# A minibinder against a TIGR02444 family protein

The target was a TIGR02444 family protein from Gammaproteobacteria, or possibly one domain of it. The binding site lay on its helices and mixed hydrophobic side chains with charged and polar ones.

Target sequence: MISLTDYALELYQQPEVQGCCLSLQDEYGIDVPYALFLCWYGACVGDLPEALGSKTLAHSQSLSQQVIRPLRAARRWMKEGWQAQPELRERIKAAELKAELALLKELESMAAPWIEQPTASGSQQSIRNNLCGYGGLFAPAIPDARWQVLLSSAPQLPASV

Starting minibinder, 75 residues: METEQERLARRAREAARAGDSEALRRVFSDAMDDDGVSALGIFNIARGAALSLDDPDSERKARIVERTFEDYIDQ

The two are predicted to dock like this:
């Protein structure tokens, strides 16, 4: 089975996907790593179980709010606001990048018990269900159509024999 | 018209082909400054540069790209 990181790489190398994700981040405040996790889970396993969804969403929101976004804000402000400390700013950049990659690994680890189920089967419809469910949690809700680029670009992965 | 992300990706491929870890590090640093490039975009730039290698020395150069990326995030 393809890892979440490799799946995210294959999907995110597409320019339209990059633009879609950044637009949704800017307009609605989505967490891009979590959206890619939802695609991967839908492609590899299926509909996100409520228990796993609650746990992974809370984890992603906590790390985004408490670690990733603060590091990003510091990096952006320091560019002009603290030009005397370029080496420190490089370390902030590195920390932000590392935190996002760590979140992907942790999301995959949390999903592992469900991946090992013999009857798990991914589908395009499950990717749609997972993304639209996530979008419905926002206020205002993200229109289902805003996910279309991600849906049309997401690799469909057959179950292993 | 080439976007900044496309320019960064091209720079990374050129640096990877040359086996130039310093140039690669500069690409990763510059990419983190671009508001249109996410952390996953930077990972994609590194992976895409390694995958673009098509010469007899490709395995060694791919390892340089991977090591440079890991060293960047671990600094």
């Amino acid at each position: 089975m393809i890892s979440l990181t490799d799946y995210a790489l294959e999907l995110y190398q597409q320019p339209e996907v990059q633009g879609c994700c950044l637009s949704l981040q800017d307009e609605y405040g989505i967490d891009v790593p979590y959206a890619l996790f939802l695609c991967w889970y839908g492609a590899c396993v299926g509909d996100l179980p409520e228990a796993l969804g609650s746990k992974t969403l809370a984890h992603s929101q906590s790390l985004s709010q408490q670690v990733i976004r603060p590091l990003r804000a510091a990096r952006r402000w320091m560019k002009e606001g603290w030009q005397a400390q370029p080496e420190l700013r490089e370390r902030i950049k590195a920390a932000e990048l590392k935190a996002e990659l760590a979140l992907l690994k942790e999301l995959e680890s949390m999903a592992a018990p469900w991946i090992e189920q013999p009857t798990a089967s991914g589908s395009q419809q499950s990717i749609r269900n997972n993304l639209c469910g996530y979008g419905g949690l926002f206020a205002p809700a993200i229109p289902d159509a805003r996910w279309q680029v991600l849906l049309s670009s997401a690799p469909q992965l057959p179950a292993s024999v | 018209m080439e976007t900044e992300q496309e320019r960064l990706a091209r720079r990374a491929r050129e640096a990877a082909r040359a086996g130039d870890s310093e140039a690669l590090r500069r690409v990763f640093s510059d990419a983190m400054d671009d508001d249109g490039v996410s952390a996953l975009g930077i990972f994609n730039i590194a992976r895409g540069a390694a995958l673009s290698l098509d010469d007899p020395d490709s395995e060694r150069k791919a390892r340089i790209v991977e090591r440079t990326f890991e060293d960047y995030i671990d600094q």

All structures, and all gains, losses and ties in binding, were computed rather than measured. Each step mutated the parent sequence, meaning the best binder so far.

## Binder helix 3 and the loop before it

Step 1 changed Leu40 to Phe, in helix 3, and the predicted interaction was neither stronger nor weaker. Leucine had rested against target Tyr12 and Leu36. The ring kept both and reached target Val32, Pro33 and Leu104, so touching more hydrophobic surface was apparently not enough. Leucine stayed.

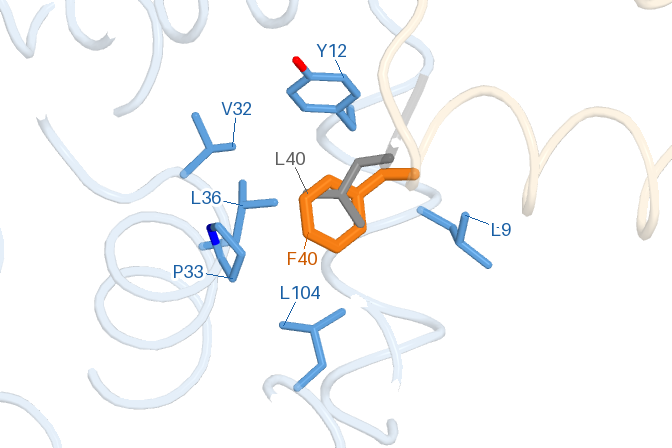
Leu40 to Phe, with the old side chain gray, the new one orange, and target residues including Tyr12, Leu36 and Leu104 blue. Only one of the repeated predictions is pictured each time, with dashes for its possible hydrogen bonds; the description keeps to bonds found in a majority of the models.

In step 2, the variant with Ser38 to Asp and Asn44 to Ser gained greatly in predicted affinity. In the loop, Asp38 kept serine's hydrogen bond to target Tyr12 and also packed against that ring and Leu22. In helix 3, Ser44 retained the contact with target Leu9, added Tyr12 and Gln13, and hydrogen-bonded to the Gln13 backbone. Either mutation could have tightened the fit, and both entered the parent sequence.

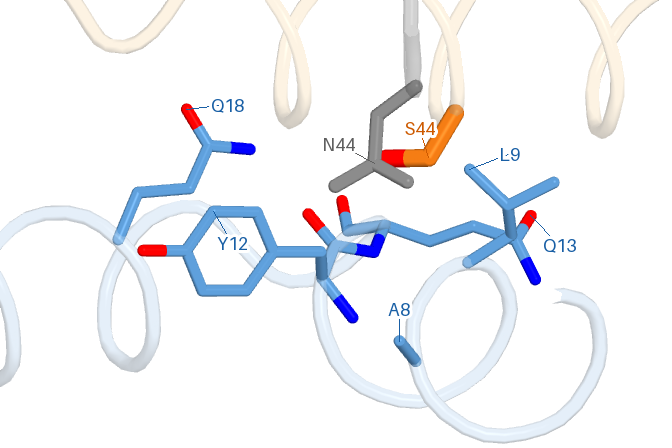
Asn44 to Ser, with target Leu9, Tyr12 and Gln13.

Step 3 combined Leu40 to Gln with Asp74 to Ala, and modelled affinity was maintained. Gln40 traded target Leu9 for Leu97 and Leu101, stayed on Tyr12 and hydrogen-bonded to Glu100. In helix 4, Ala74 lost the salt bridge to target Lys98. The effects may have been small or may have cancelled. Neither mutation was kept.

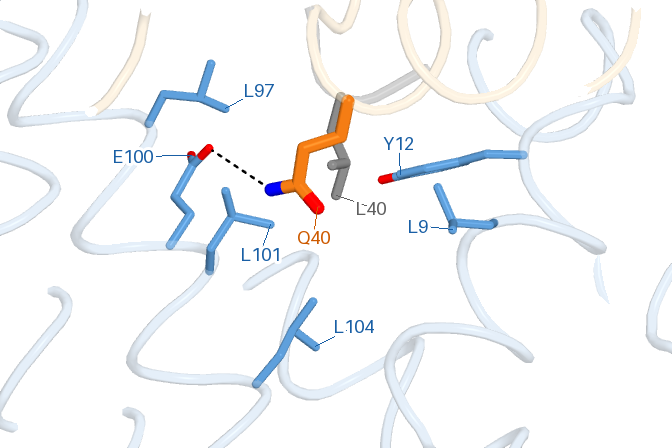
Leu40 to Gln, with target Tyr12, Leu97, Glu100 and Leu101.

With Val37 to Ile in step 4, binding was expected to decrease. This loop valine had only grazed target Leu22, and isoleucine found no steady partner. Binder Met32 and Gln75 lost packing on target Glu96 and Ala94, respectively, so the extra bulk may have disturbed the binder's seating. Valine stayed.

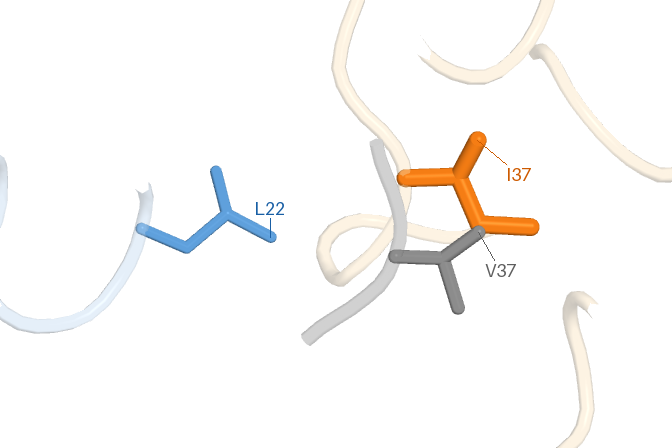
Val37 to Ile, with target Leu22.

For Leu40 to Ile in step 5, the computed strength of binding grew. Isoleucine left target Leu9, kept Tyr12, and met Ala8, Leu36 and Leu104. Nearby, the backbones of binder Gly36 and Asp38 gained hydrogen bonds to target Gln18. The two side chains are equal in size and similarly hydrophobic, so shape was the likely difference. Ile40 joined the parent sequence.

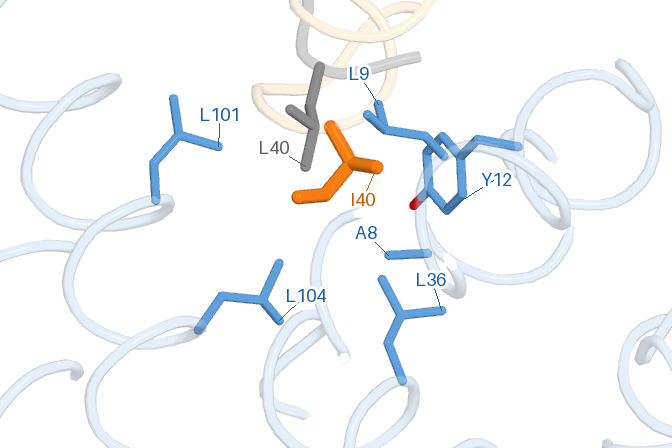
Leu40 to Ile, with target Ala8, Tyr12, Leu36 and Leu104.

## The binder's outer helices and the loop at Asp35

Step 6 paired Glu4 to Asp with Ile73 to Val and made the predicted interaction stronger. Position 4, in helix 1, had no steady target contact in either form. In helix 4, the smaller Val73 kept target Leu97 and added Lys98, whose long hydrocarbon stem offers a packing surface. That suggested a role for valine, although it was never tested alone. Both mutations were carried forward.

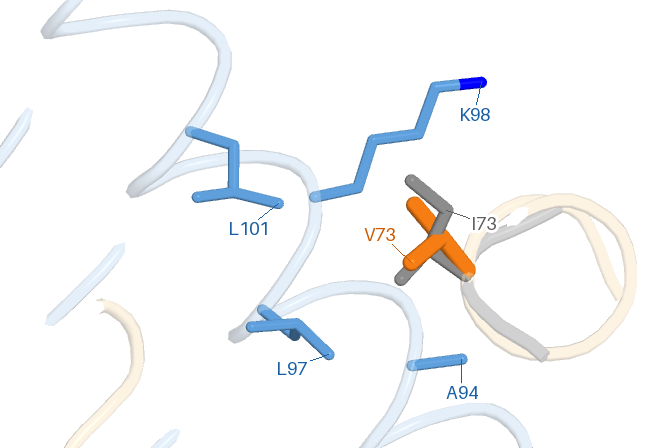
Ile73 to Val, with target Leu97 and Lys98.

In step 7, the Asp35 to Ala variant lost predicted affinity. The loop aspartate had formed a salt bridge with target Arg76, whereas alanine merely brushed Leu22. Losing the charge pair was the probable cost, and Asp35 stayed.

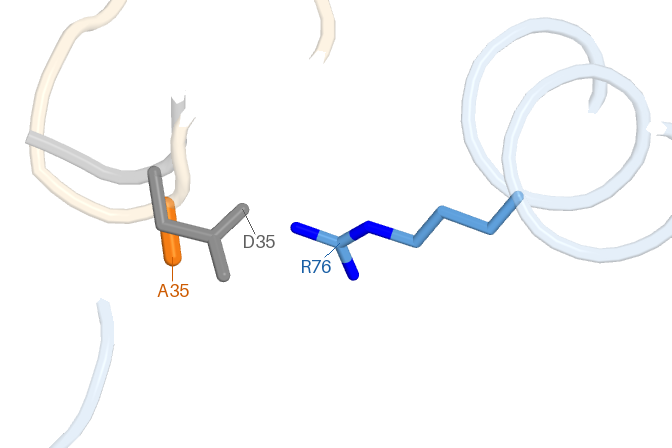
Asp35 to Ala, with target Arg76.

## Binder helices 2 and 3

Step 8 introduced Ser29 to Tyr and Ile40 to Trp, and modelled affinity worsened. Ser29, in helix 2, had hydrogen-bonded to target Glu90 and Lys93, while tyrosine only leaned on Glu90. Trp40 gave up target Ala8, Leu36 and Leu104 for Leu9, Leu97, Leu101 and a hydrogen bond to Glu100. Either large ring may have been a poor fit, and both were discarded.

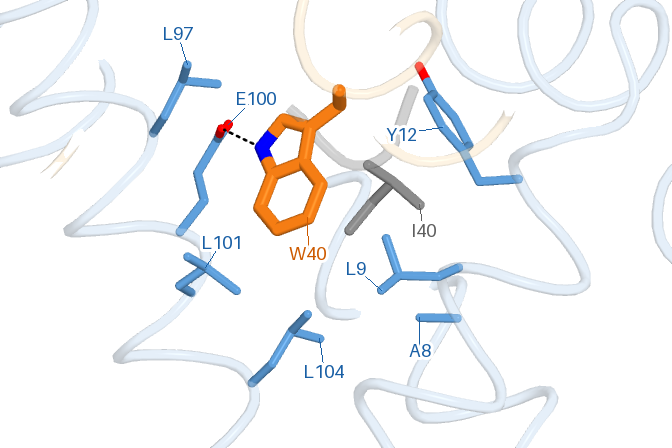
Ile40 to Trp, with target Tyr12, Leu97, Glu100 and Leu101.

With Phe43 to Tyr in step 9, binding was expected to stay level. The helix 3 ring still lay against target Thr5 and Leu9 but no longer against Leu101. The added hydroxyl seemed to be tolerated without finding a hydrogen-bond partner on the target. Phenylalanine was retained.

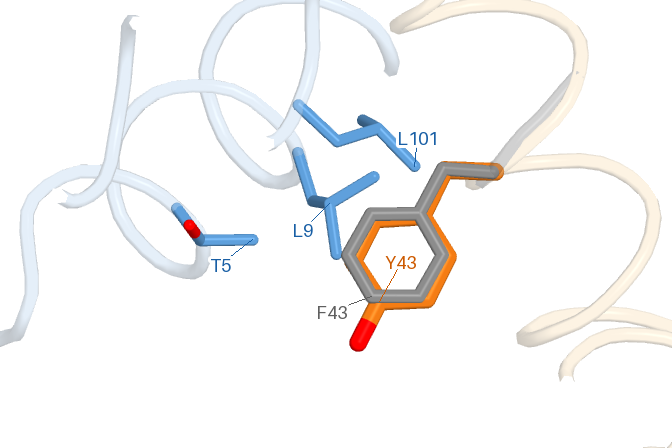
Phe43 to Tyr, with target Thr5, Leu9 and Leu101.

For Ser29 to Asp with Ala39 to Val in step 10, the computed strength of binding shrank. Asp29 formed a salt bridge with target Lys93 but brought its negative charge close to Glu90. Position 39, early in helix 3, switched from target Glu100 to Leu97, and the binder's hydrogen bonds to target Gln18 disappeared. Repulsion, crowding or both could have been responsible. Neither mutation was adopted.

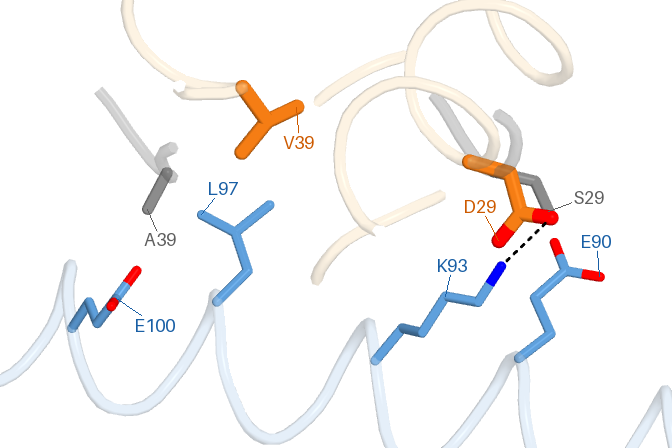
Ser29 to Asp and Ala39 to Val, with target Glu90, Lys93, Leu97 and Glu100.

## The edge and the core of the interface

In step 11, Asp74 to Ser left the predicted interaction about as strong as before. The salt bridge to target Lys98 dwindled to a faint touch. As step 3 had hinted, this pair seemed to contribute little, perhaps because water competes well for exposed charges. The parent sequence kept Asp74.

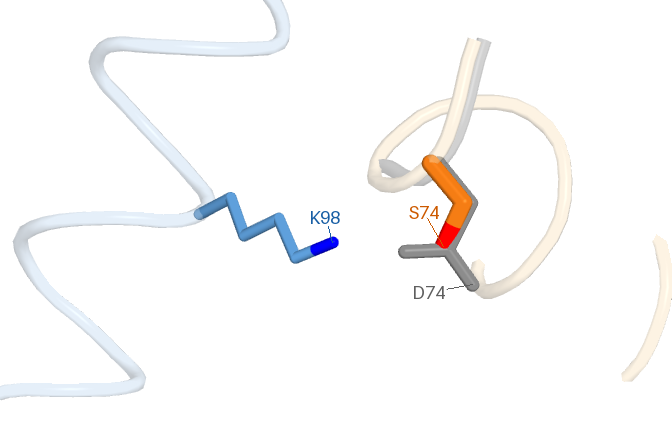
Asp74 to Ser, with target Lys98.

In step 12, the variant with Asp35 to Gln and Ile40 to Thr lost much of its predicted affinity. Neutral Gln35 lost the salt bridge to target Arg76 and found no replacement. Thr40, branched like isoleucine but smaller and polar, kept target Ala8, Tyr12 and Leu36 but not Leu104. The missing charge probably mattered, as in step 7, and thinner packing may have added to the loss. Both were dropped.

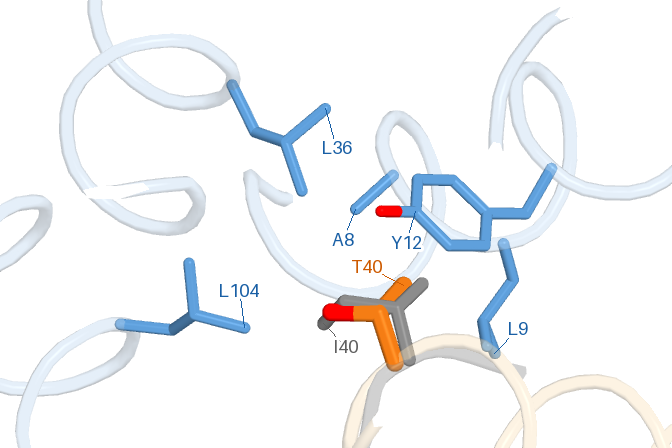
Ile40 to Thr, with target Ala8, Tyr12, Leu36 and Leu104.

Step 13 brought Ser29 to Glu and Val73 to Glu, and modelled affinity worsened sharply. Glu29 lost serine's hydrogen bonds and held no steady contact. Glu73 lay against target Ala94 and Lys98 but left Leu97, a poor neighbor for a charge. The whole binder shifted, and its Asp33 lost the salt bridge to target Lys93 and approached the like-charged Glu90. Neither glutamate was kept.

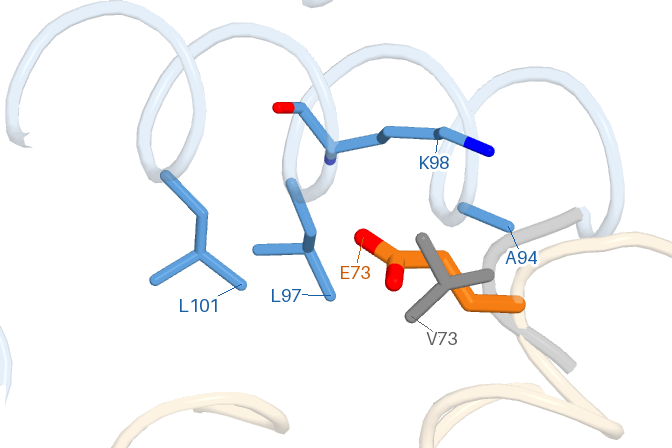
Val73 to Glu, with target Ala94, Leu97 and Lys98.

With Ala39 to Pro and Ile40 to Phe in step 14, binding was expected to fall steeply. Pro39 moved from target Glu100 to Leu97, while Phe40 exchanged target Leu36 and Leu104 for Leu9 and Leu101. The loop's backbone hydrogen bonds to target Gln18 were lost. Phenylalanine had only matched leucine in step 1, and rigid proline may also have reshaped the start of the helix. The pair was discarded.

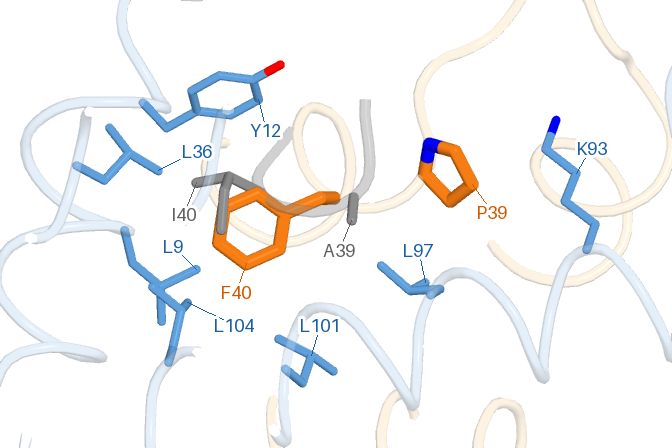
Ala39 to Pro and Ile40 to Phe, with target Tyr12, Leu36, Leu97 and Leu101.

## The binder's face toward target Lys93 and Leu97

For Met32 to Trp with Gln75 to Lys in step 15, the computed strength of binding shrank greatly. Met32, in helix 2, had lain along target Lys93, Glu96 and Leu97, with its backbone hydrogen-bonded to Arg75. Tryptophan kept only Lys93 of these and moved toward Glu90 and Ala94. At the binder's C-terminus, Lys75 left target Ala94 and barely reached the like-charged Arg91. A rigid ring may have been unable to follow methionine's path, but the two effects could not be separated. Both were set aside.

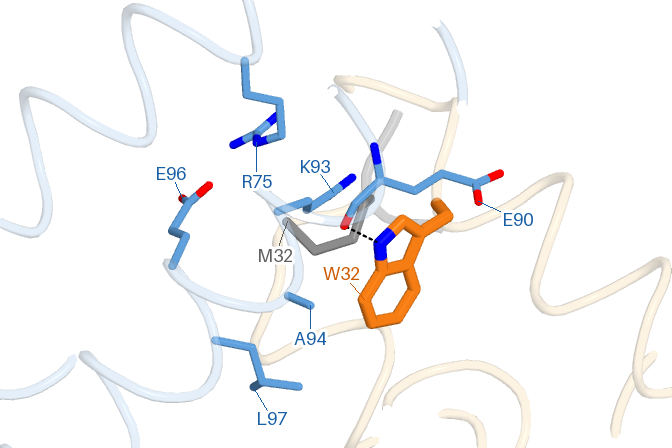
Met32 to Trp, with target Arg75, Glu90, Lys93, Glu96 and Leu97.

Step 16 combined Ala39 to Gln with Val73 to Gly and made the predicted interaction far weaker. Gln39 traded target Glu100 for Leu97. Gly73 lost valine's packing on target Leu97 and Lys98, only skimming Glu90, Arg91 and Ala94. Glycine also tends to destabilize helices, so both lost packing and a looser helix 4 were plausible causes, as was added bulk at position 39. Neither mutation was kept.

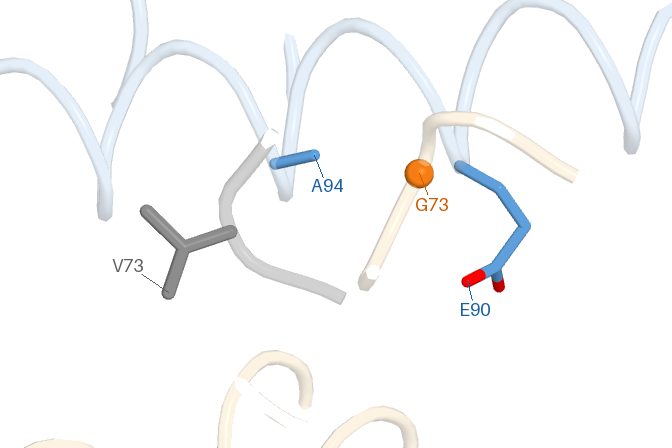
Val73 to Gly, with the old binder laid onto the new pose and target Glu90 and Ala94.

## What this target wants from a binder

The best design was the parent sequence from step 6, carrying Glu4 to Asp, Ser38 to Asp, Leu40 to Ile, Asn44 to Ser and Ile73 to Val. It was predicted to bind far better than the start, with a confidently modelled interface.

Final sequence: METDQERLARRAREAARAGDSEALRRVFSDAMDDDGVDAIGIFSIARGAALSLDDPDSERKARIVERTFEDYVDQ

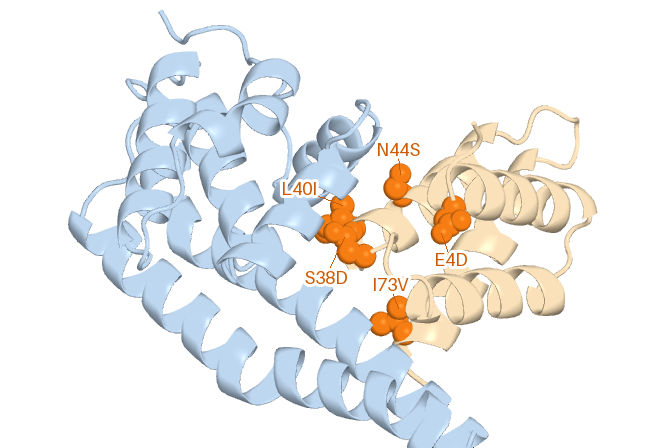
The final complex, with the target pale blue, the binder pale orange, and side chains that differ from the start as orange spheres.

The predictions favored a hydrophobic center of well-fitted side chains: binder Ile40 against target Ala8, Tyr12, Leu36 and Leu104, an aromatic ring at 43 over target Thr5 and Leu9, and Val73 against target Leu97. Binder Phe69 and Tyr72 also covered Leu97 but were never varied.

Around that center, they favored an acid at binder position 35 for target Arg76, the pairing of Asp38 with Ser44, and a loop placed to hydrogen-bond to target Gln18. The binder's salt bridge from Asp74 appeared dispensable.

The predictions argued against enlarging binder Val37 or removing the charge of Asp35. Every variant that replaced binder Ser29, Met32, Ala39 or Val73 also fared worse, though always with a second mutation. The cautious reading was to keep 29 small, polar and neutral, 32 flexible and hydrophobic, 39 tiny, and 73 compact and hydrophobic.